# Side-chain replacements in a minibinder against DinB

The site on the bacterial damage-inducible protein DinB posed a mixed chemical problem. Its helices and strands presented aromatic and aliphatic side chains among histidines and charged residues, so a binder had to cover nonpolar surface without leaving polar groups buried and unpaired.

Target sequence: MAIKEALLAEYDHEMGTTRKLLERIPEDKLAWKPHDRSMSLGDLSTHLSHLPNWAGPILNDSSYDLSDTPPNPATGTSRAAILDRFDAAVKQARGWMDKGDAEYAARWSLLRGGQEMFSMPRVAAFRSFILNHMIHHRGQLSVYLRLTNVPVPAIYGPSADEG

Starting 68-residue minibinder: GEFPDFENNQEFIDFVEEFLAEYGDEYSDEQQPIIFAFLYLKSEGYDSDEMVAKFPEFQEVLDKVYAR

Backbone model:
């Protein structure tokens, strides 16, 4: 199986799962935080909508320098705006995933101030910066939904929870 | 010390979530994905010795992992 086929299947599943949670965010509670030092629900949701944008530097370049990182995007002001950002980012990232095995096996480097912090195969960078990071923050979002009294019973894969 | 072995990706994610629940206030939103990626590389058996020698913040992360 080509790397892109396995990666696309996982990507589509994880992005679909994340979308199901974003569809449930209570728009009247976007400013709400569980703690003064926590991300707001709006900030967390906006962060999730932005994560697929890592695909640009990972799939199209050989490196990314953290010193070039732009400011965080402005917090989305509505559920619809956050979903529109997420859908656009997901579609754009998906369009770059049609790469050969050699491209996915090639080393990609994370730099800071021109110095390499580490390198890894592109597929590993994609899994770490996009997929694993998405799953982590999506877990946080599910807790935020419970704390704001939005039910999240089967969204996390009902067959996976039948342990 | 010894770095944990994970049976699957969810166990690795759970490990990092426990780490960030305890130490996450020490790391900015920009640093957390880098720590996630560093721990991922370590979990996959990539050479961490060069990274740690160049960037003492990665040794600090490992020290916290082993202190648990």
């Amino acid at each position: 199986m080509a790397i892109k086929e396995a990666l696309l299947a996982e990507y589509d599943h994880e992005m679909g799962t994340t979308r199901k949670l974003l569809e449930r965010i209570p728009e009247d509670k976007l400013a709400w935080k569980p703690h003064d030092r926590s991300m707001s629900l709006g900030d967390l949701s906006t962060h999730l909508s932005h994560l697929p944008n890592w695909a640009g530097p990972i799939l199209n370049d050989s490196s990314y320098d953290l010193s070039d990182t732009p400011p965080n995007p402005a917090t989305g002001t509505s559920r619809a705006a956050i979903l529109d950002r997420f859908d656009a980012a997901v579609k754009q990232a998906r369009g770059w995933m049609d790469k050969g095995d050699a491209e996915y096996a090639a080393r990609w480097s994370l730099l800071r101030g021109g110095q390499e912090m580490f390198s890894m195969p592109r597929v590993a960078a994609f899994r770490s910066f996009i997929l694993n990071h998405m799953i982590h923050h999506r877990g946080q979002l599910s807790v935020y939904l419970r704390l704001t009294n939005v039910p999240v019973p089967a969204i996390y894969g009902p067959s996976a929870d039948e342990g | 010390g010894e770095f944990p072995d994970f049976e699957n990706n969810q166990e690795f994610i759970d490990f990092v979530e426990e780490f960030l629940a305890e130490y996450g206030d020490e790391y900015s939103d920009e640093q957390q994905p880098i720590i996630f990626a560093f721990l991922y590389l370590k979990s996959e058996g990539y050479d961490s010795d060069e990274m740690v020698a160049k960037f003492p913040e990665f040794q600090e992360v490992l020290d916290k992992v082993y202190a648990r």

All structures and outcomes here were computed rather than measured, and real binding may differ. Each design made two replacements in the parent, meaning the best binder up to that point.

## Y40N and E57K

The bottom line on Y40N with E57K was poorer predicted binding. In the parent, Y40 in helix 2 lay against target A124 and S128, and E57 in helix 4 formed a salt bridge with target R112. The design could not be placed reliably on the target. Loss of the ring, reversal of the charge or both may have been responsible.

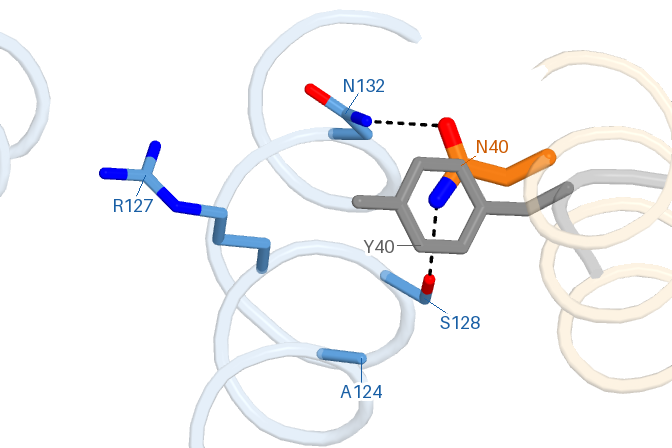
Y40N near target A124 and S128, with the old side chain gray, the new one orange and target residues blue. Dashes in these pictures mark polar contacts in a single prediction; only those that persist from model to model count as bonds in the text.

## E17N and F36I

The verdict on E17N with F36I was essentially unchanged predicted binding, and the parent was retained. In helix 1, binder N17 kept the glutamate's hydrogen bond to target H136 but lost its packing there. In helix 2, binder I36 touched target H133 and H136, where phenylalanine had touched N132 and H136. Both positions appeared to keep their basic roles.

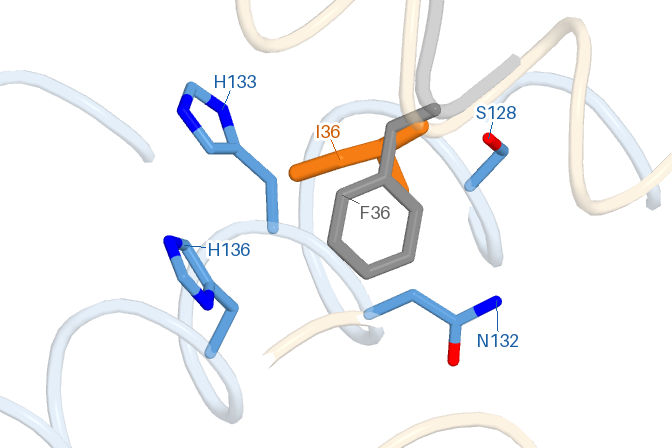
F36I beside target N132, H133 and H136.

## A37Q and F55N

For the A37Q and F55N design, predicted affinity fell relative to the parent. Binder A37 in helix 2 had rested on target F118 and F129, and the binder's loop residue F55 on target R112, E116 and M117. No dependable pose emerged. A long polar side chain may have suited the two target rings poorly, although its effect was not isolated.

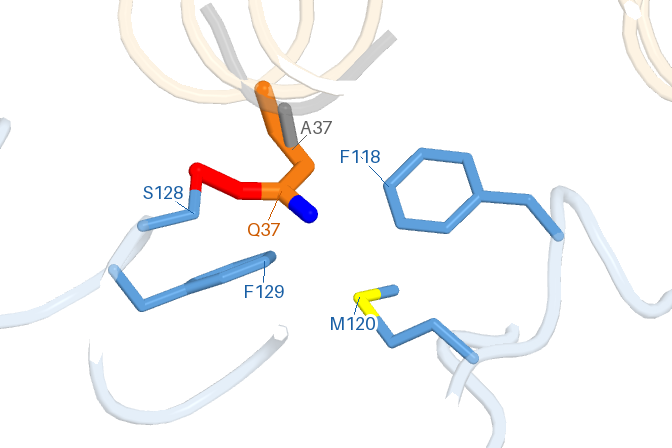
A37Q with target F118 and F129.

## F36Q and F55M

Against the parent, F36Q with F55M was predicted to give a poorer binder. The pair removed one ring from target N132 and H136 and another from the strands around target M117. The resulting pose was uncertain, so neither loss could be singled out.

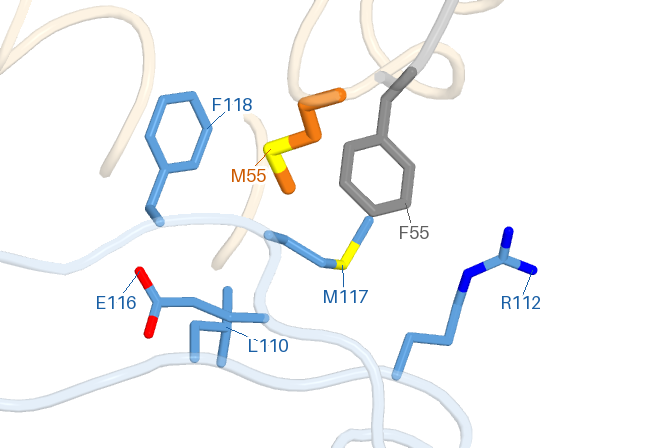
F55M near target R112, E116 and M117.

## N9M and I34W

N9M with I34W came down to weaker predicted binding. Binder N9 in helix 1 had hydrogen-bonded to target N132, while I34 in helix 2 sat among target L66, L110 and F118. The new contacts could not be assigned with confidence, but methionine lacks the amide for that bond, and tryptophan may have been too bulky.

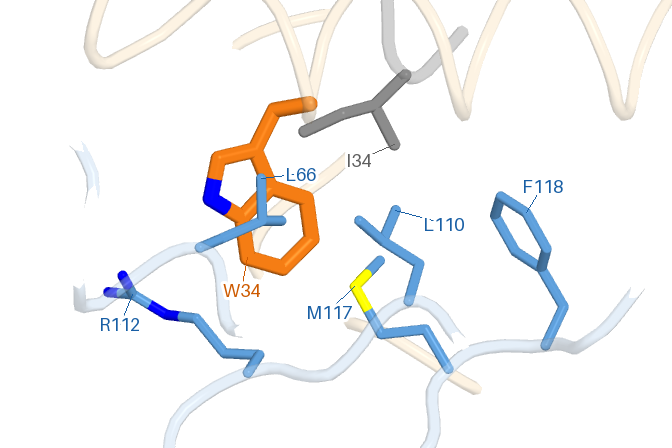
I34W among target L66, L110 and F118.

## F36Y and L41K

The computed verdict on F36Y with L41K was reduced binding. Tyrosine added a hydroxyl to the ring beside target N132 and H136, and lysine put a charge where helix 2 had met target F118 and M120. Either polar group could have been costly to bury, though no trustworthy pose was available to show it.

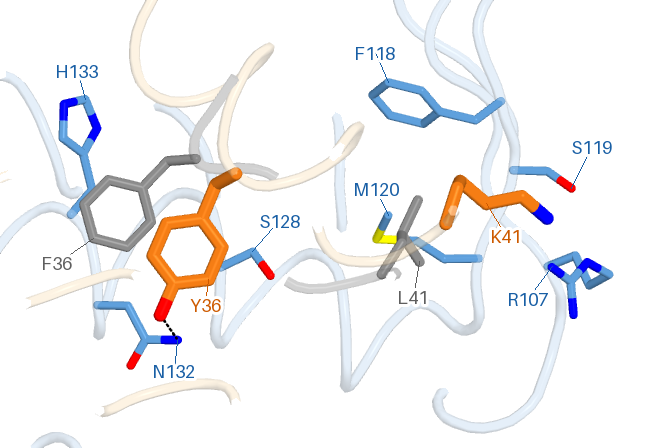
F36Y and L41K with target F118, M120, N132 and H133.

## A37Q and F55S

With A37Q and F55S, modelled affinity dropped below that of the parent, and the binder's placement was unresolved. Glutamine again replaced the methyl group facing target F118 and F129, while serine removed the ring near target M117. The repeated result cast suspicion on A37Q, but binder F55 had changed both times.

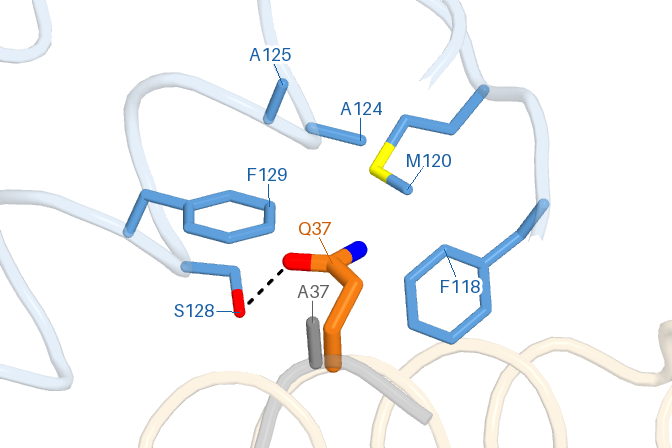
A37Q near target F118, M120 and F129.

## P33Y and I34Y

Compared with the parent, P33Y with I34Y was expected to leave a weaker binder. In helix 2, P33 had contacted target F129 and H133, and I34 had contacted target L66, L110 and F118. No reliable complex was obtained. Adjacent tyrosines may have crowded this surface or buried unpaired hydroxyls.

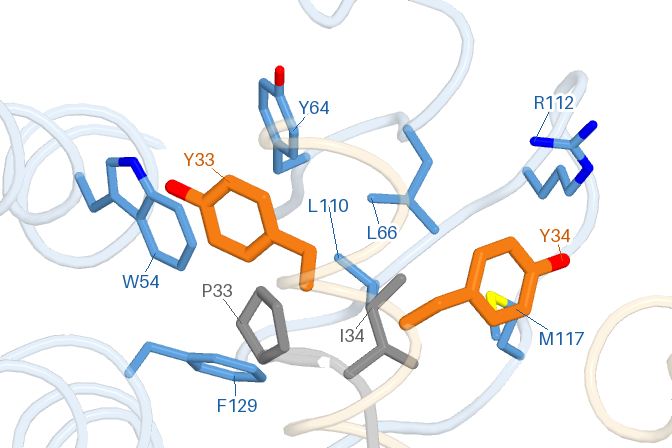
P33Y and I34Y with target W54, L66, L110 and F129.

## E17Y and A37W

The net result of E17Y with A37W was poorer predicted binding. Tyrosine replaced the carboxylate bonded to target H136, and tryptophan needed far more room than alanine against target F118 and F129. Crowding was plausible, but the pose was too uncertain to confirm it.

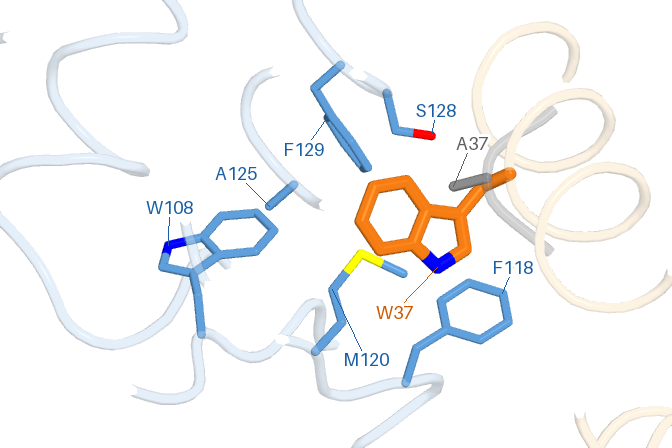
A37W beside target F118, M120 and F129.

## K54G and F55L

For K54G with F55L, the verdict was lower predicted affinity, so the starting design remained the parent. Binder K54 in helix 3 had only grazed target E116, whereas F55 had covered target R112, E116 and M117. Without a credible new pose, a helix loosened by glycine and altered loop packing both remained possible causes.

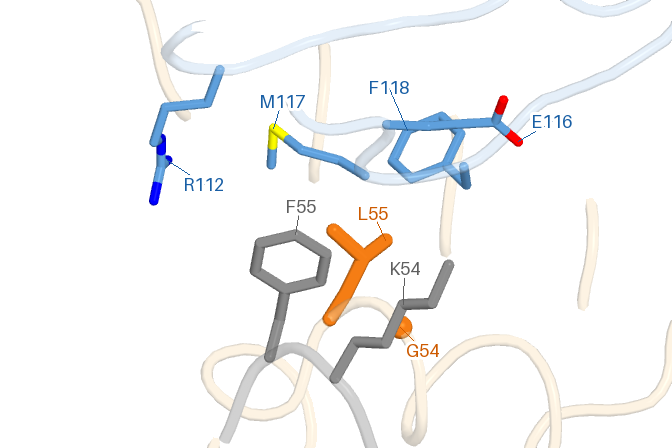
K54G and F55L near target R112, E116 and M117.

## P33F and M51K

For the P33F and M51K design, predicted affinity rose greatly, and it became the parent. Binder F33 kept the proline's contacts with target F129 and H133, reached target W54 and gained a backbone hydrogen bond with H133. In helix 3, M51K exchanged packing on target F118 for a salt bridge with target E116. Binder F36 and Y46 also gained contacts with target H133 and A124, respectively.

A larger aromatic cluster and a complementary charge probably helped, in unknown proportions. The contrast with the tyrosine pair suggested that the hydroxyl at binder position 33 or the replacement of I34 had been the earlier obstacle.

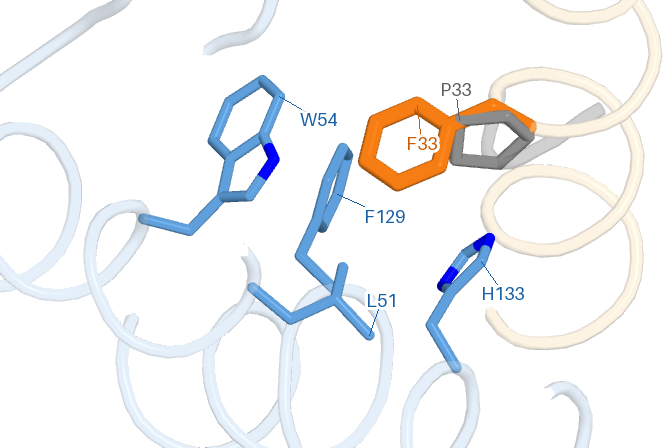
P33F among target L51, W54, F129 and H133.

## F36Q and F55V

Against the new parent, F36Q with F55V was predicted to make a much poorer binder. Binder F36 had packed against target H133 and H136, which glutamine only brushed. Binder V55 kept the contact with target M117 but lost E116, and the pose shifted. Both designs containing F36Q had now fared worse, consistent with a need for nonpolar packing on these histidines.

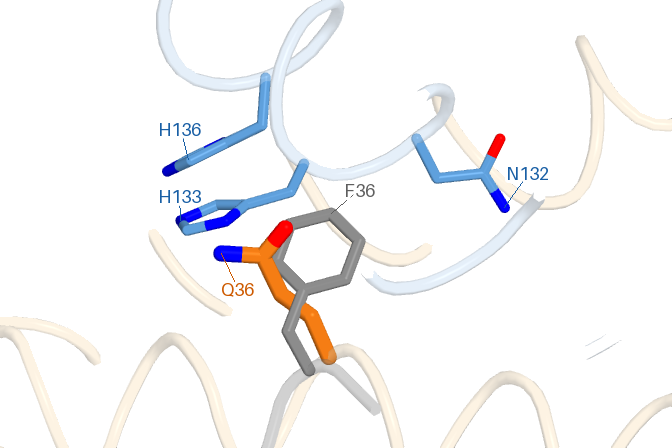
F36Q beside target N132, H133 and H136.

## N9T and F38L

The bottom line on N9T with F38L was far weaker predicted binding. The shorter threonine lost the hydrogen bond to target N132 and scarcely reached that residue. In helix 2, binder L38 still met target F118, as phenylalanine had. The missing bond was the more visible explanation, although losing an aromatic pairing could also have mattered.

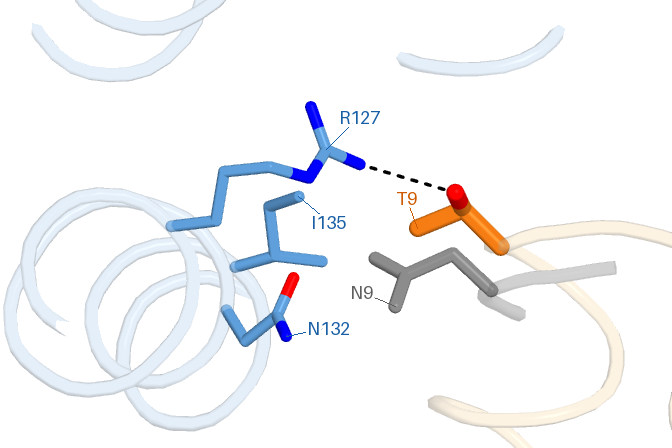
N9T near target R127, N132 and I135.

## A37P and F58L

The verdict on A37P with F58L was improved predicted binding, and both were carried forward. Binder P37 retained target F118 and F129 and added H133, while L58 in helix 4 kept target M117 but gave up F118. Proline often disrupts helices, yet its compact nonpolar ring may have fitted a space unsuited to glutamine or tryptophan. Its contribution could not be separated from that of F58L.

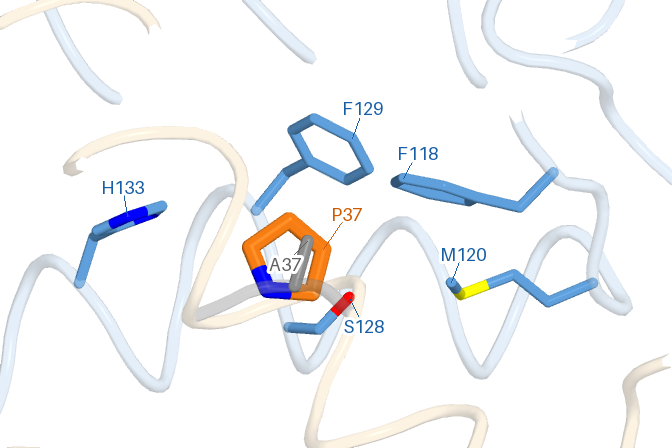
A37P with target F118, F129 and H133.

## L41A and F55N

With L41A and F55N, computed affinity rose, and this design became the parent. Binder A41 kept target M120 but lost F118, and N55 only skimmed target E116 and M117, where phenylalanine had packed along with R112 and Q115. These losses did not explain the gain.

Elsewhere, binder D47 newly contacted target F118 and hydrogen-bonded to the backbone of target S119, despite approaching the like charge of E116. The smaller side chains may have let its loop settle against the target strand.

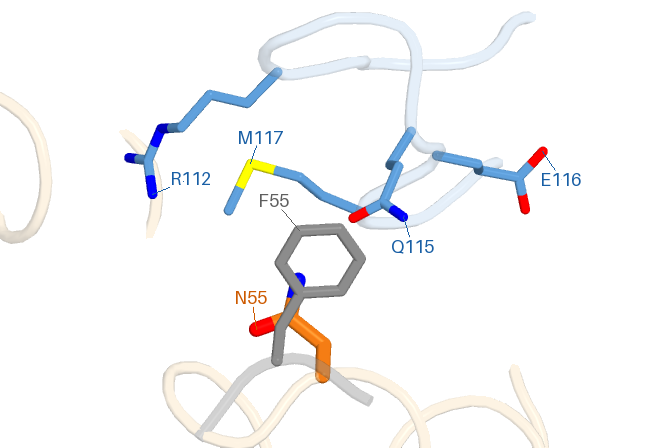
F55N near target R112, Q115, E116 and M117.

## Y40V and N55L

Relative to the parent, Y40V with N55L was predicted to leave a far weaker binder, and neither was kept. Valine retained the tyrosine's contact with target S128 but lost A124. Binder K51 also lost a hydrogen bond to target S119, while moving away from the like charge of R107. New packing of binder L55 on target Q115 and M117, and of binder A41 on target F118, apparently did not compensate. Together with Y40N, this suggested that the tyrosine's reach mattered, though neither design isolated it.

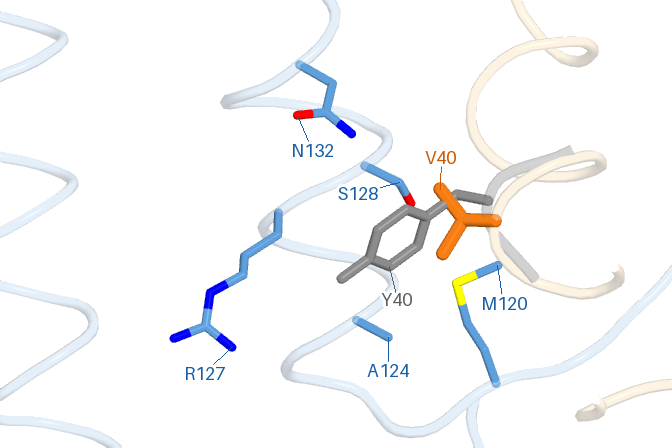
Y40V beside target A124, R127 and S128.

## The best design and the preferences of the site

The best design carried P33F, A37P, L41A, M51K, F55N and F58L. It was predicted to bind far better than the starting design, with a confidently modelled interface.

Final sequence: GEFPDFENNQEFIDFVEEFLAEYGDEYSDEQQFIIFPFLYAKSEGYDSDEKVAKNPELQEVLDKVYAR

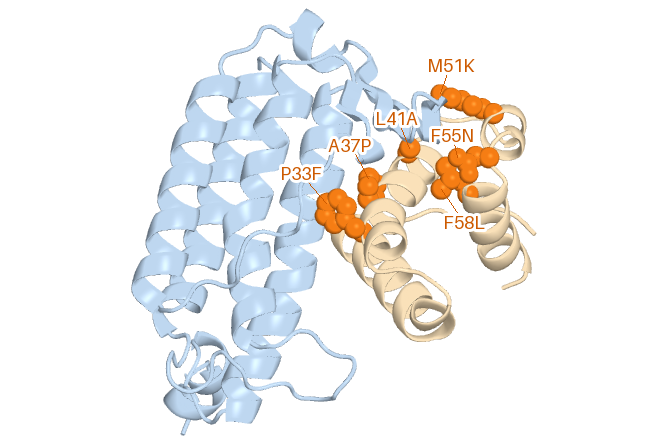
The final complex, with the target pale blue, the binder pale orange and side chains that differ from the start as orange spheres.

Because replacements came in pairs, preferences at single positions remained inferences. The predictions favored a largely nonpolar face on binder helix 2. This comprised phenylalanine at 33 against target H47, W54, F129 and H133, isoleucine at 34 against target L66 and L110, and a hydrophobic residue at 36 on target H133 and H136. Compact side chains suited binder positions 37 and 41, beside the retained rings of F38 and Y40.

Around that face, the favored design made hydrogen bonds from binder N9, E17 and D47 to target N132, H136 and S119, respectively. Binder D25 paired with target R37, binder K51 with target E116, and binder E30 and E57 with target R112. Binder positions 55 and 58 did not require rings in this setting. The predictions disfavored designs with large aromatics at binder position 34, polar groups at 36, glutamine or tryptophan at 37, lysine at 41 or 57, or loss of N9 or Y40.